Scientist: The target is a stress protein from Corynebacterium.

Target sequence: MHSYNSIAVGTDGSPTSLVAVRAAASLARVYDAQLTVICAHYTASGSMLNSTNAELSKIDIVTETGSQEILARARAIAEEEQAPRINVVSKAGQPANVLLESVAEYEVDLLVVGNKGMRSLAGRLFGNIPGNVAKKAPVDVMLVDTRAEGHD

Starting minibinder: SREEIARLGRRFAREAPRLSPDEIVPRARALEREIARILPGRAPRVYRVDRSPDSRDRRGRERPEPLYYPDSRILVVSVDLPPDPDDQ

Here is the predicted structure of the unmutated complex.
Amino acid sequence: MHSYNSIAVGTDGSPTSLVAVRAAASLARVYDAQLTVICAHYTASGSMLNSTNAELSKIDIVTETGSQEILARARAIAEEEQAPRINVVSKAGQPANVLLESVAEYEVDLLVVGNKGMRSLAGRLFGNIPGNVAKKAPVDVMLVDTRAEGHD
Amino acid sequence: SREEIARLGRRFAREAPRLSPDEIVPRARALEREIARILPGRAPRVYRVDRSPDSRDRRGRERPEPLYYPDSRILVVSVDLPPDPDDQ
Repeated sequence: MHSYNSIAVGTDGSPTSLVAVRAAASLARVYDAQLTVICAHYTASGSMLNSTNAELSKIDIVTETGSQEILARARAIAEEEQAPRINVVSKAGQPANVLLESVAEYEVDLLVVGNKGMRSLAGRLFGNIPGNVAKKAPVDVMLVDTRAEGHD
Repeated sequence: SREEIARLGRRFAREAPRLSPDEIVPRARALEREIARILPGRAPRVYRVDRSPDSRDRRGRERPEPLYYPDSRILVVSVDLPPDPDDQ
């Protein structure tokens, strides 16, 4: 069986993560699948930055309002690619946990992750995020190469 | 000529798990160029999908044939990660 019904992709708004969004949207069009674009954000009650380490204060933190702007941009990209059904989701929490929770919540059967953009935001929180997500996800995974020689 | 594209995709599927990170993109670009010589028009985009063990159990253990979508100019190549040694 070669079809997918529910595709998910994470974004932090970086240009490289938006390459992954475009790839996921193209596959959603090809498979006539729902596309869910997910952006994790921080809240004051969240424990994502539960460290008192001063170096963590230098991490770019996505606020809920910032996540809505990121998702509006991602939706526009997905519309350009003619994805047939687009859902955008902002959730509080660590990006890897948010992605894995969303797999179950939206019955995802293909997860798309960027190997550079997601690592730059999440790498200090997750370590080897693409590998950890692949090992724990009960679904197929597409890793998108977001280096400069990749496709627009 | 769809059989030629499928053969090239199967070769890529066998090679991909053995490639270093620095080799993956050039090899995918090379495959895109090979397909462009078979088909008129621009080179297609090649996407690699890593199948999970759960997906193989639900969808069948035989690896899907590479699928080329001519209207989108996309080739999807499914790759099986090696199984857990304890499962072999």

All structures and binding outcomes here are computed, not measured.

What does changing the binder's arginine 45 to methionine do?

Colleague: Predicted affinity falls sharply, and no reliable binding position is found. Arg45, in the first strand, has no stable contact with the target, so the contacts do not explain this. The starting design remains the reference, the best so far.

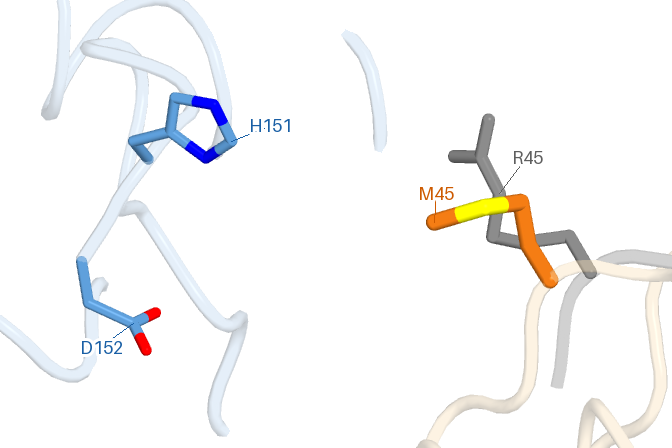
Arginine 45 to methionine, with the old side chain gray, the new one orange, and target His151 and Asp152 blue. The close-ups each come from a single predicted structure, whose polar contacts are dashed; the description keeps to bonds found in a majority of the models.

Scientist: What about aspartate 50 to leucine with aspartate 54 to glutamate?

Colleague: This mutant is superior by the score and becomes the reference. Strand position 50 keeps its backbone hydrogen bond with target Val141, and helix position 54 still rests against target Pro138. The binder shifts, bringing its Ser55 against target Val139 and its Arg58 against Pro138, while its Ser52 loses a bond to target Asp140. Leucine may suit the nonpolar surroundings, but either substitution could be responsible.

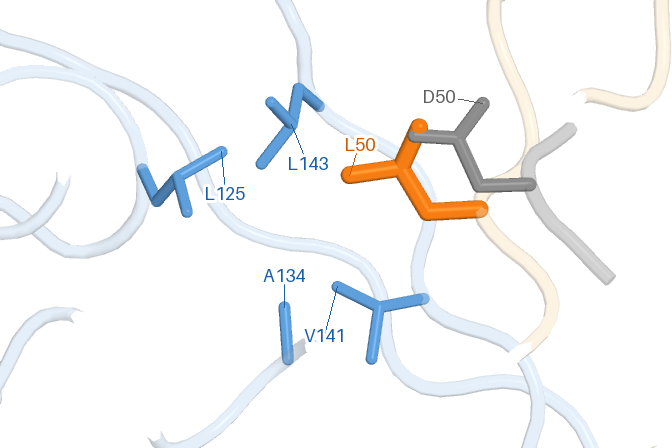
Aspartate 50 to leucine, with target Leu125, Ala134, Val141 and Leu143.

Scientist: And aspartate 22 to proline with arginine 51 to lysine?

Colleague: That is far inferior by the score. In the reference, Asp22 grazes target Arg119 and Arg51 lies against target Asp140, but the mutant cannot be placed with confidence. Proline might disturb the second helix, though its effect cannot be separated from lysine's.

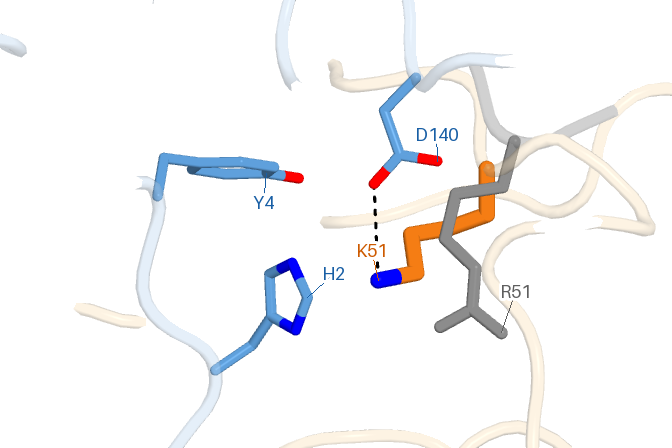
Arginine 51 to lysine, with target His2, Tyr4 and Asp140.

Scientist: How does arginine 48 to proline fare?

Colleague: Predicted affinity rises greatly, making this the reference. Both residues form a backbone hydrogen bond with target Leu143, which proline can accept through its carbonyl. The binder's second helix gains contacts, Pro21 with target Gly131 and Val25 with target Leu143 and Asp145. Proline's ring restricts the backbone and may hold the strand in a shape suited to pairing.

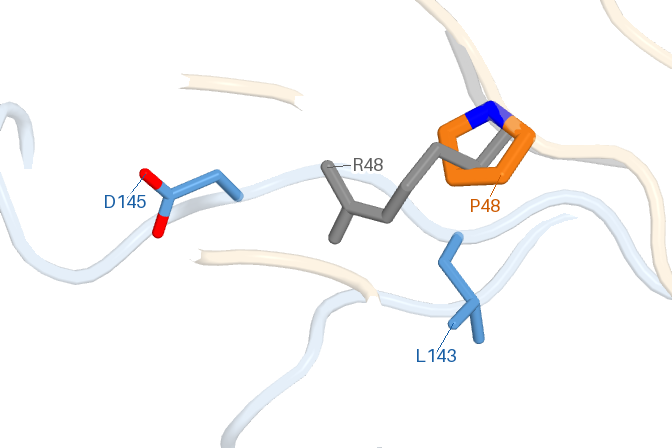
Arginine 48 to proline, with target Leu143 and Asp145.

Scientist: What follows from serine 72 to glycine?

Colleague: The score is about level, so the reference stays. This loop position loses its hydrogen bond to target Arg29, while binder Ile24 meets target Leu143. The bond appears dispensable.

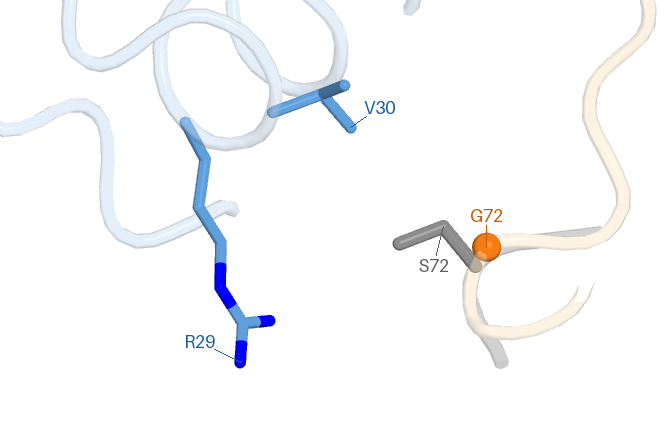
Serine 72 to glycine, with target Arg29 and Val30.

Scientist: And leucine 67 to phenylalanine?

Colleague: Predicted affinity hardly moves, and leucine stays. Leu67, in the second strand, only brushes target Tyr31. The larger ring reaches target Met1, but a chain end is often mobile and may offer little anchorage.

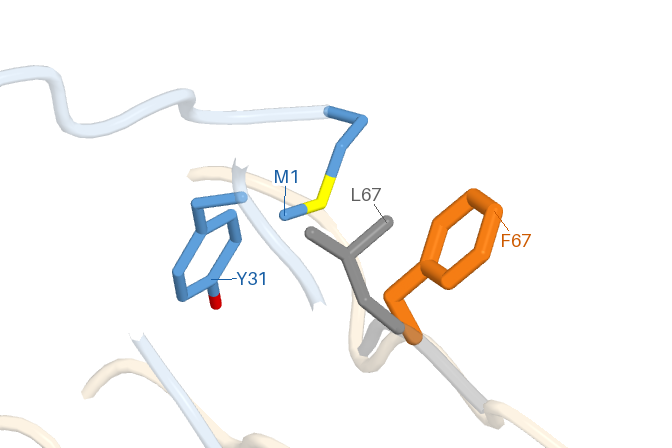
Leucine 67 to phenylalanine, with target Met1 and Tyr31.

Scientist: What about serine 52 to tryptophan with proline 82 to valine?

Colleague: It roughly ties with the reference, which stands. Ser52 touches target Lys135 and bonds to the backbone of Ala137. Tryptophan instead bonds to target Leu125's backbone and lies against Leu125, Pro138 and Val141. Loop position 82 loses a faint contact with target Lys135. Other contacts rearrange, with binder Leu50 leaving target Ala134, so gains and losses may cancel.

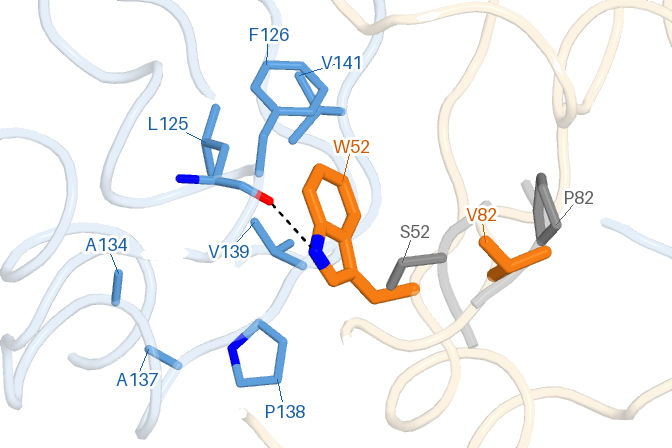
Serine 52 to tryptophan and proline 82 to valine, with target residues including Leu125, Ala137, Pro138 and Val141.

Scientist: And serine 52 to arginine with leucine 81 to tyrosine?

Colleague: Predicted affinity is much the same, and neither is kept. Arg52 hydrogen bonds to the target backbone at Ala134 and Ala137, touches Val139, and bonds through its own backbone to target Asp140. Tyr81 gives up leucine's packing against target Ala134 and Lys135, possibly offsetting those bonds.

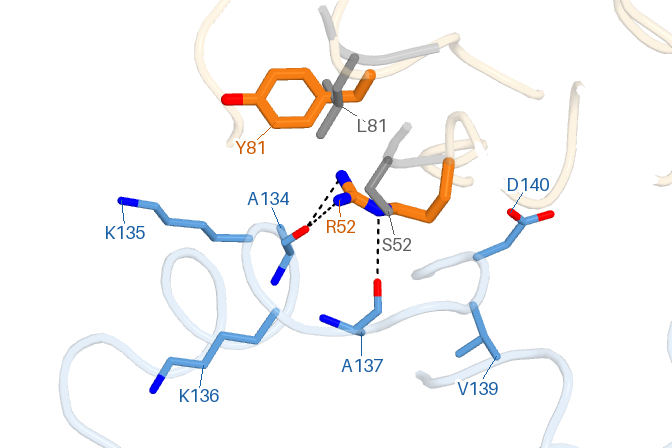
Serine 52 to arginine and leucine 81 to tyrosine, with target residues including Ala134, Lys135, Ala137 and Asp140.

Scientist: How does proline 48 to asparagine with arginine 59 to tyrosine compare?

Colleague: It is inferior by the score. Asn48 loses the backbone bond with target Leu143. Arg59, in the third helix, forms salt bridges with target Asp109 and Asp140 and bonds to the backbone of Ser3, whereas uncharged tyrosine merely rests against target His2 and Asp109. Either loss could account for the drop.

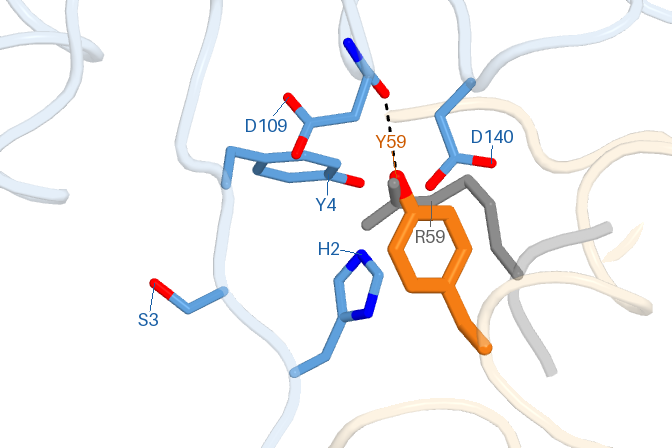
Arginine 59 to tyrosine, with target His2, Ser3, Tyr4, Asp109 and Asp140.

Scientist: What about arginine 45 to lysine with proline 82 to isoleucine?

Colleague: The score shows no real change, so the reference holds. Arg45 forms a salt bridge with target Glu149 in this reference, which lysine does not maintain, and Ile82 loses proline's glancing contact with target Lys135. Neither contact seems essential.

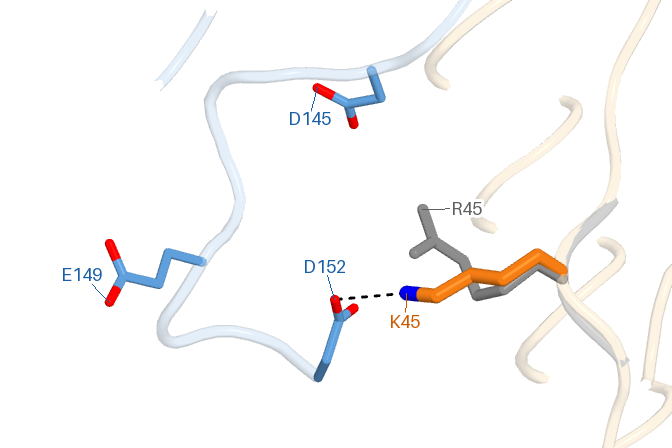
Arginine 45 to lysine, with target Asp145, Glu149 and Asp152.

Scientist: And aspartate 57 to arginine with tyrosine 69 to aspartate?

Colleague: Predicted affinity rises, and both pass into the new reference. Helix position 57 has no lasting target contact before or after, while strand position 69 goes from packing against target Val30 to skimming it. The contacts leave this gain unexplained.

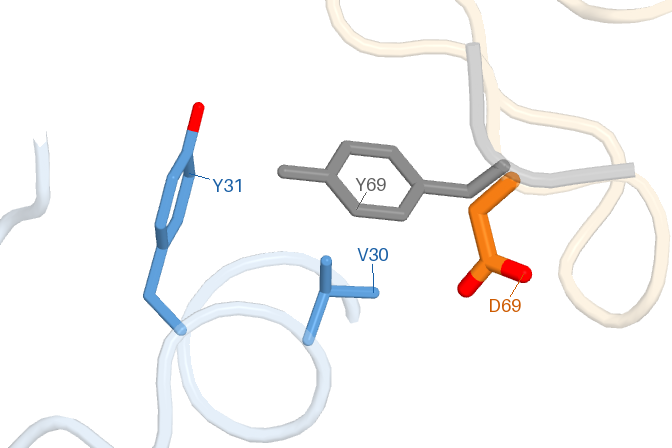
Tyrosine 69 to aspartate, with target Val30 and Tyr31.

Scientist: What does proline 64 to glutamine do?

Colleague: It leaves predicted affinity about where it is, and proline stays. The loop loses its contact with target His2, which apparently contributes little.

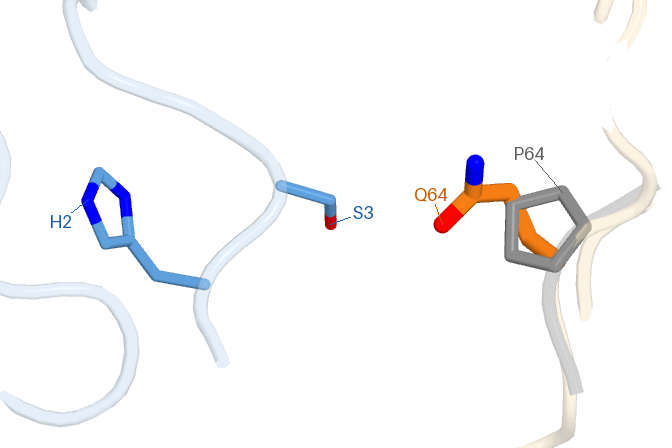
Proline 64 to glutamine, with target His2 and Ser3.

Scientist: How about arginine 45 to asparagine with arginine 51 to tyrosine?

Colleague: The mutant is comparable by the score and is not adopted. Position 45 loses a marginal contact with target Asp145. Tyr51 only grazes target His2 and Asp140, where arginine lies against Asp140. Binder Ser52 also loses contacts, but new nonpolar ones, such as binder Leu50 with target Phe126, may compensate.

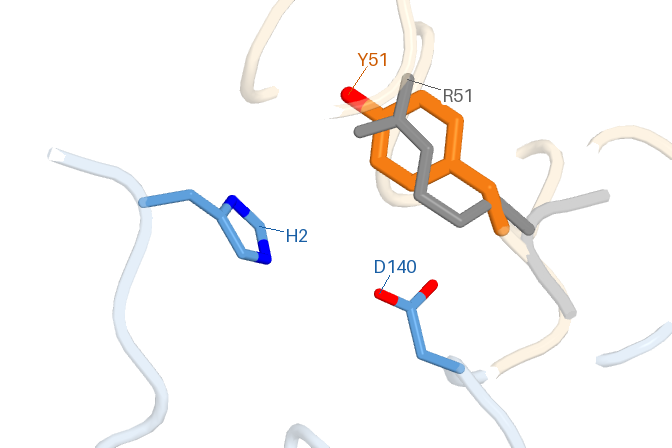
Arginine 51 to tyrosine, with target His2 and Asp140.

Scientist: And valine 49 to phenylalanine with arginine 58 to aspartate?

Colleague: Predicted affinity falls. Val49 sits against target Asp140 and Met142. Phenylalanine reaches target Tyr4, Leu27, Tyr31, Leu110 and Met142, but the neighbouring binder Pro48 loses its backbone bond with target Leu143, suggesting that the ring pries the strands apart. Asp58 also keeps little of arginine's contact with target Pro138, so it may share the blame.

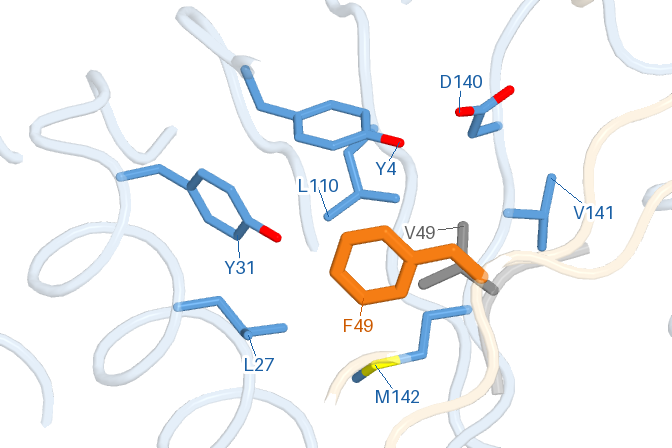
Valine 49 to phenylalanine, with target residues including Tyr4, Leu27, Tyr31, Leu110 and Met142.

Scientist: What about arginine 18 to glycine with leucine 67 to tyrosine?

Colleague: There is little to choose by the score, and the reference remains. Position 18, in the first helix, has no persistent target contact either way. Leu67 now rests on target Tyr31, and tyrosine adds target Val30 without evident benefit.

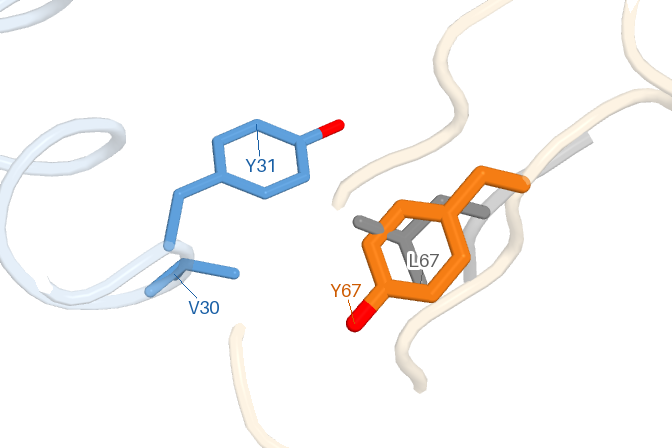
Leucine 67 to tyrosine, with target Val30 and Tyr31.

Scientist: And isoleucine 74 to serine with proline 85 to tyrosine?

Colleague: Predicted affinity holds steady, so neither carries forward. Strand position 74 loses light contacts with target Ser26 and Val30. Unlike proline, Tyr85 lies against target Gly131 and Lys135 and bonds to that lysine through its own backbone. Pinning down the binder's tail may cost as much as it gains.

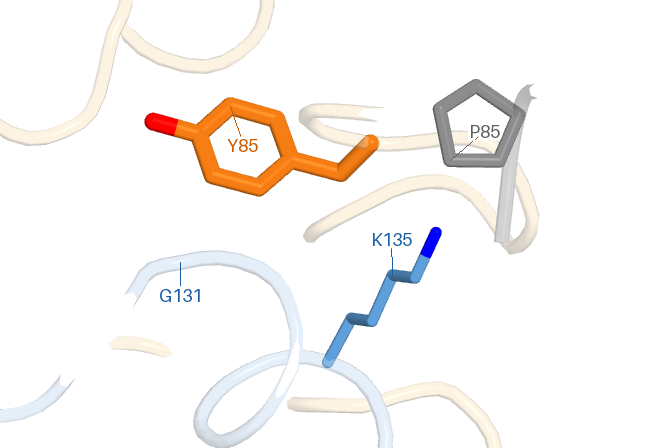
Proline 85 to tyrosine, with the old binder overlaid on the new pose beside target Gly131 and Lys135.

Scientist: How does serine 55 to alanine fare?

Colleague: It scores about the same, and serine stays. Alanine preserves the contact with target Val139 but, lacking a hydroxyl, loses the hydrogen bonds to target Asp140. Such bonds compete with water and may yield little net benefit.

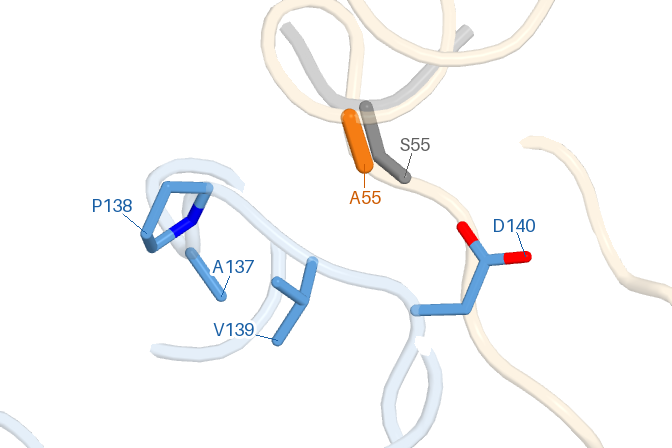
Serine 55 to alanine, with target Ala137, Pro138, Val139 and Asp140.

Scientist: What about proline 21 to histidine with aspartate 84 to arginine?

Colleague: Predicted affinity is essentially unchanged, and the reference stands. Position 21 trades target Gly131 for Phe126, and loop position 84 gains a contact with target Ala134. Meanwhile binder Glu54 moves from target Pro138 to Lys136, and binder Leu81 leaves target Lys135. It looks like an even exchange.

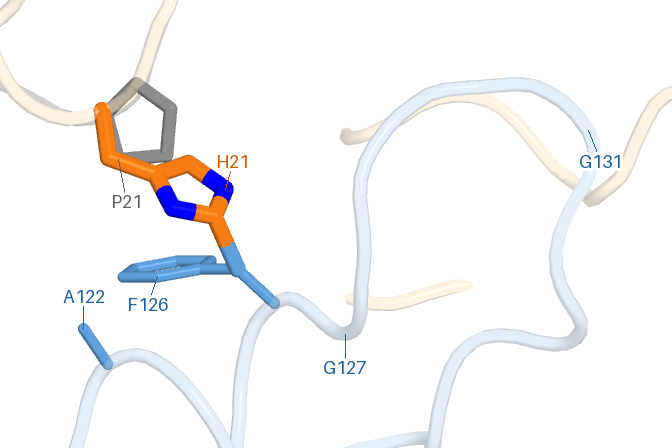
Proline 21 to histidine, with target Ala122, Phe126, Gly127 and Gly131.

Scientist: Which design is best overall?

Colleague: The one carrying arginine 48 to proline, aspartate 50 to leucine, aspartate 54 to glutamate, aspartate 57 to arginine and tyrosine 69 to aspartate. It is far superior to the start by the score, with a confidently predicted interface.

Its sequence: SREEIARLGRRFAREAPRLSPDEIVPRARALEREIARILPGRAPRVYPVLRSPESRRRRGRERPEPLYDPDSRILVVSVDLPPDPDDQ

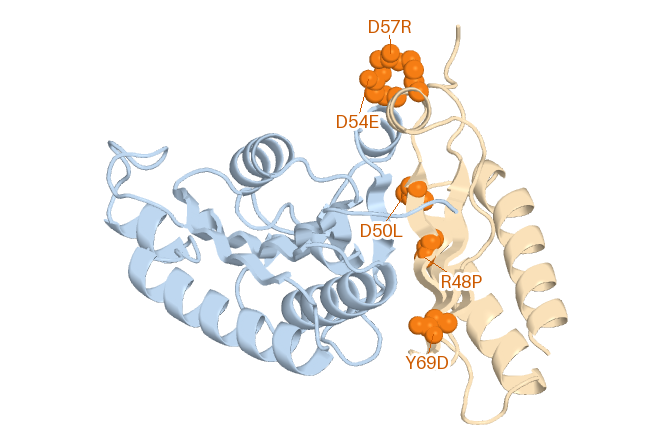
The whole final complex, with the target pale blue, the binder pale orange, and side chains differing from the start as orange spheres.

Scientist: So what does this target want from a binder?

Colleague: The predictions favor a strand paired with the target's strand, through backbone bonds from binder Pro48 to target Leu143 and binder Leu50 to target Val141. Proline at 48 is the only substitution shown to help alone. Leu50 and Glu54 help as a pair, as do Arg57 and Asp69.

Around that pairing, the favored design has nonpolar packing: aromatic Tyr47 on target Ala23, Leu27, Met142 and Val144, compact Val49 on Met142, and binder Val25 and Leu50 on target Leu143. Its third helix places Glu54 and Arg58 against target Pro138 and offers positively charged Arg59 to target Asp109 and Asp140.

The predictions discourage methionine at binder position 45, at least in the starting design, and the binder pairs Pro22 with Lys51, Asn48 with Tyr59, and Phe49 with Asp58. Larger side chains at 52, 67 or 85 add contacts without a clear gain in these mutants. Above all, the predictions favor preserving the strand pairing over adding bulk around it.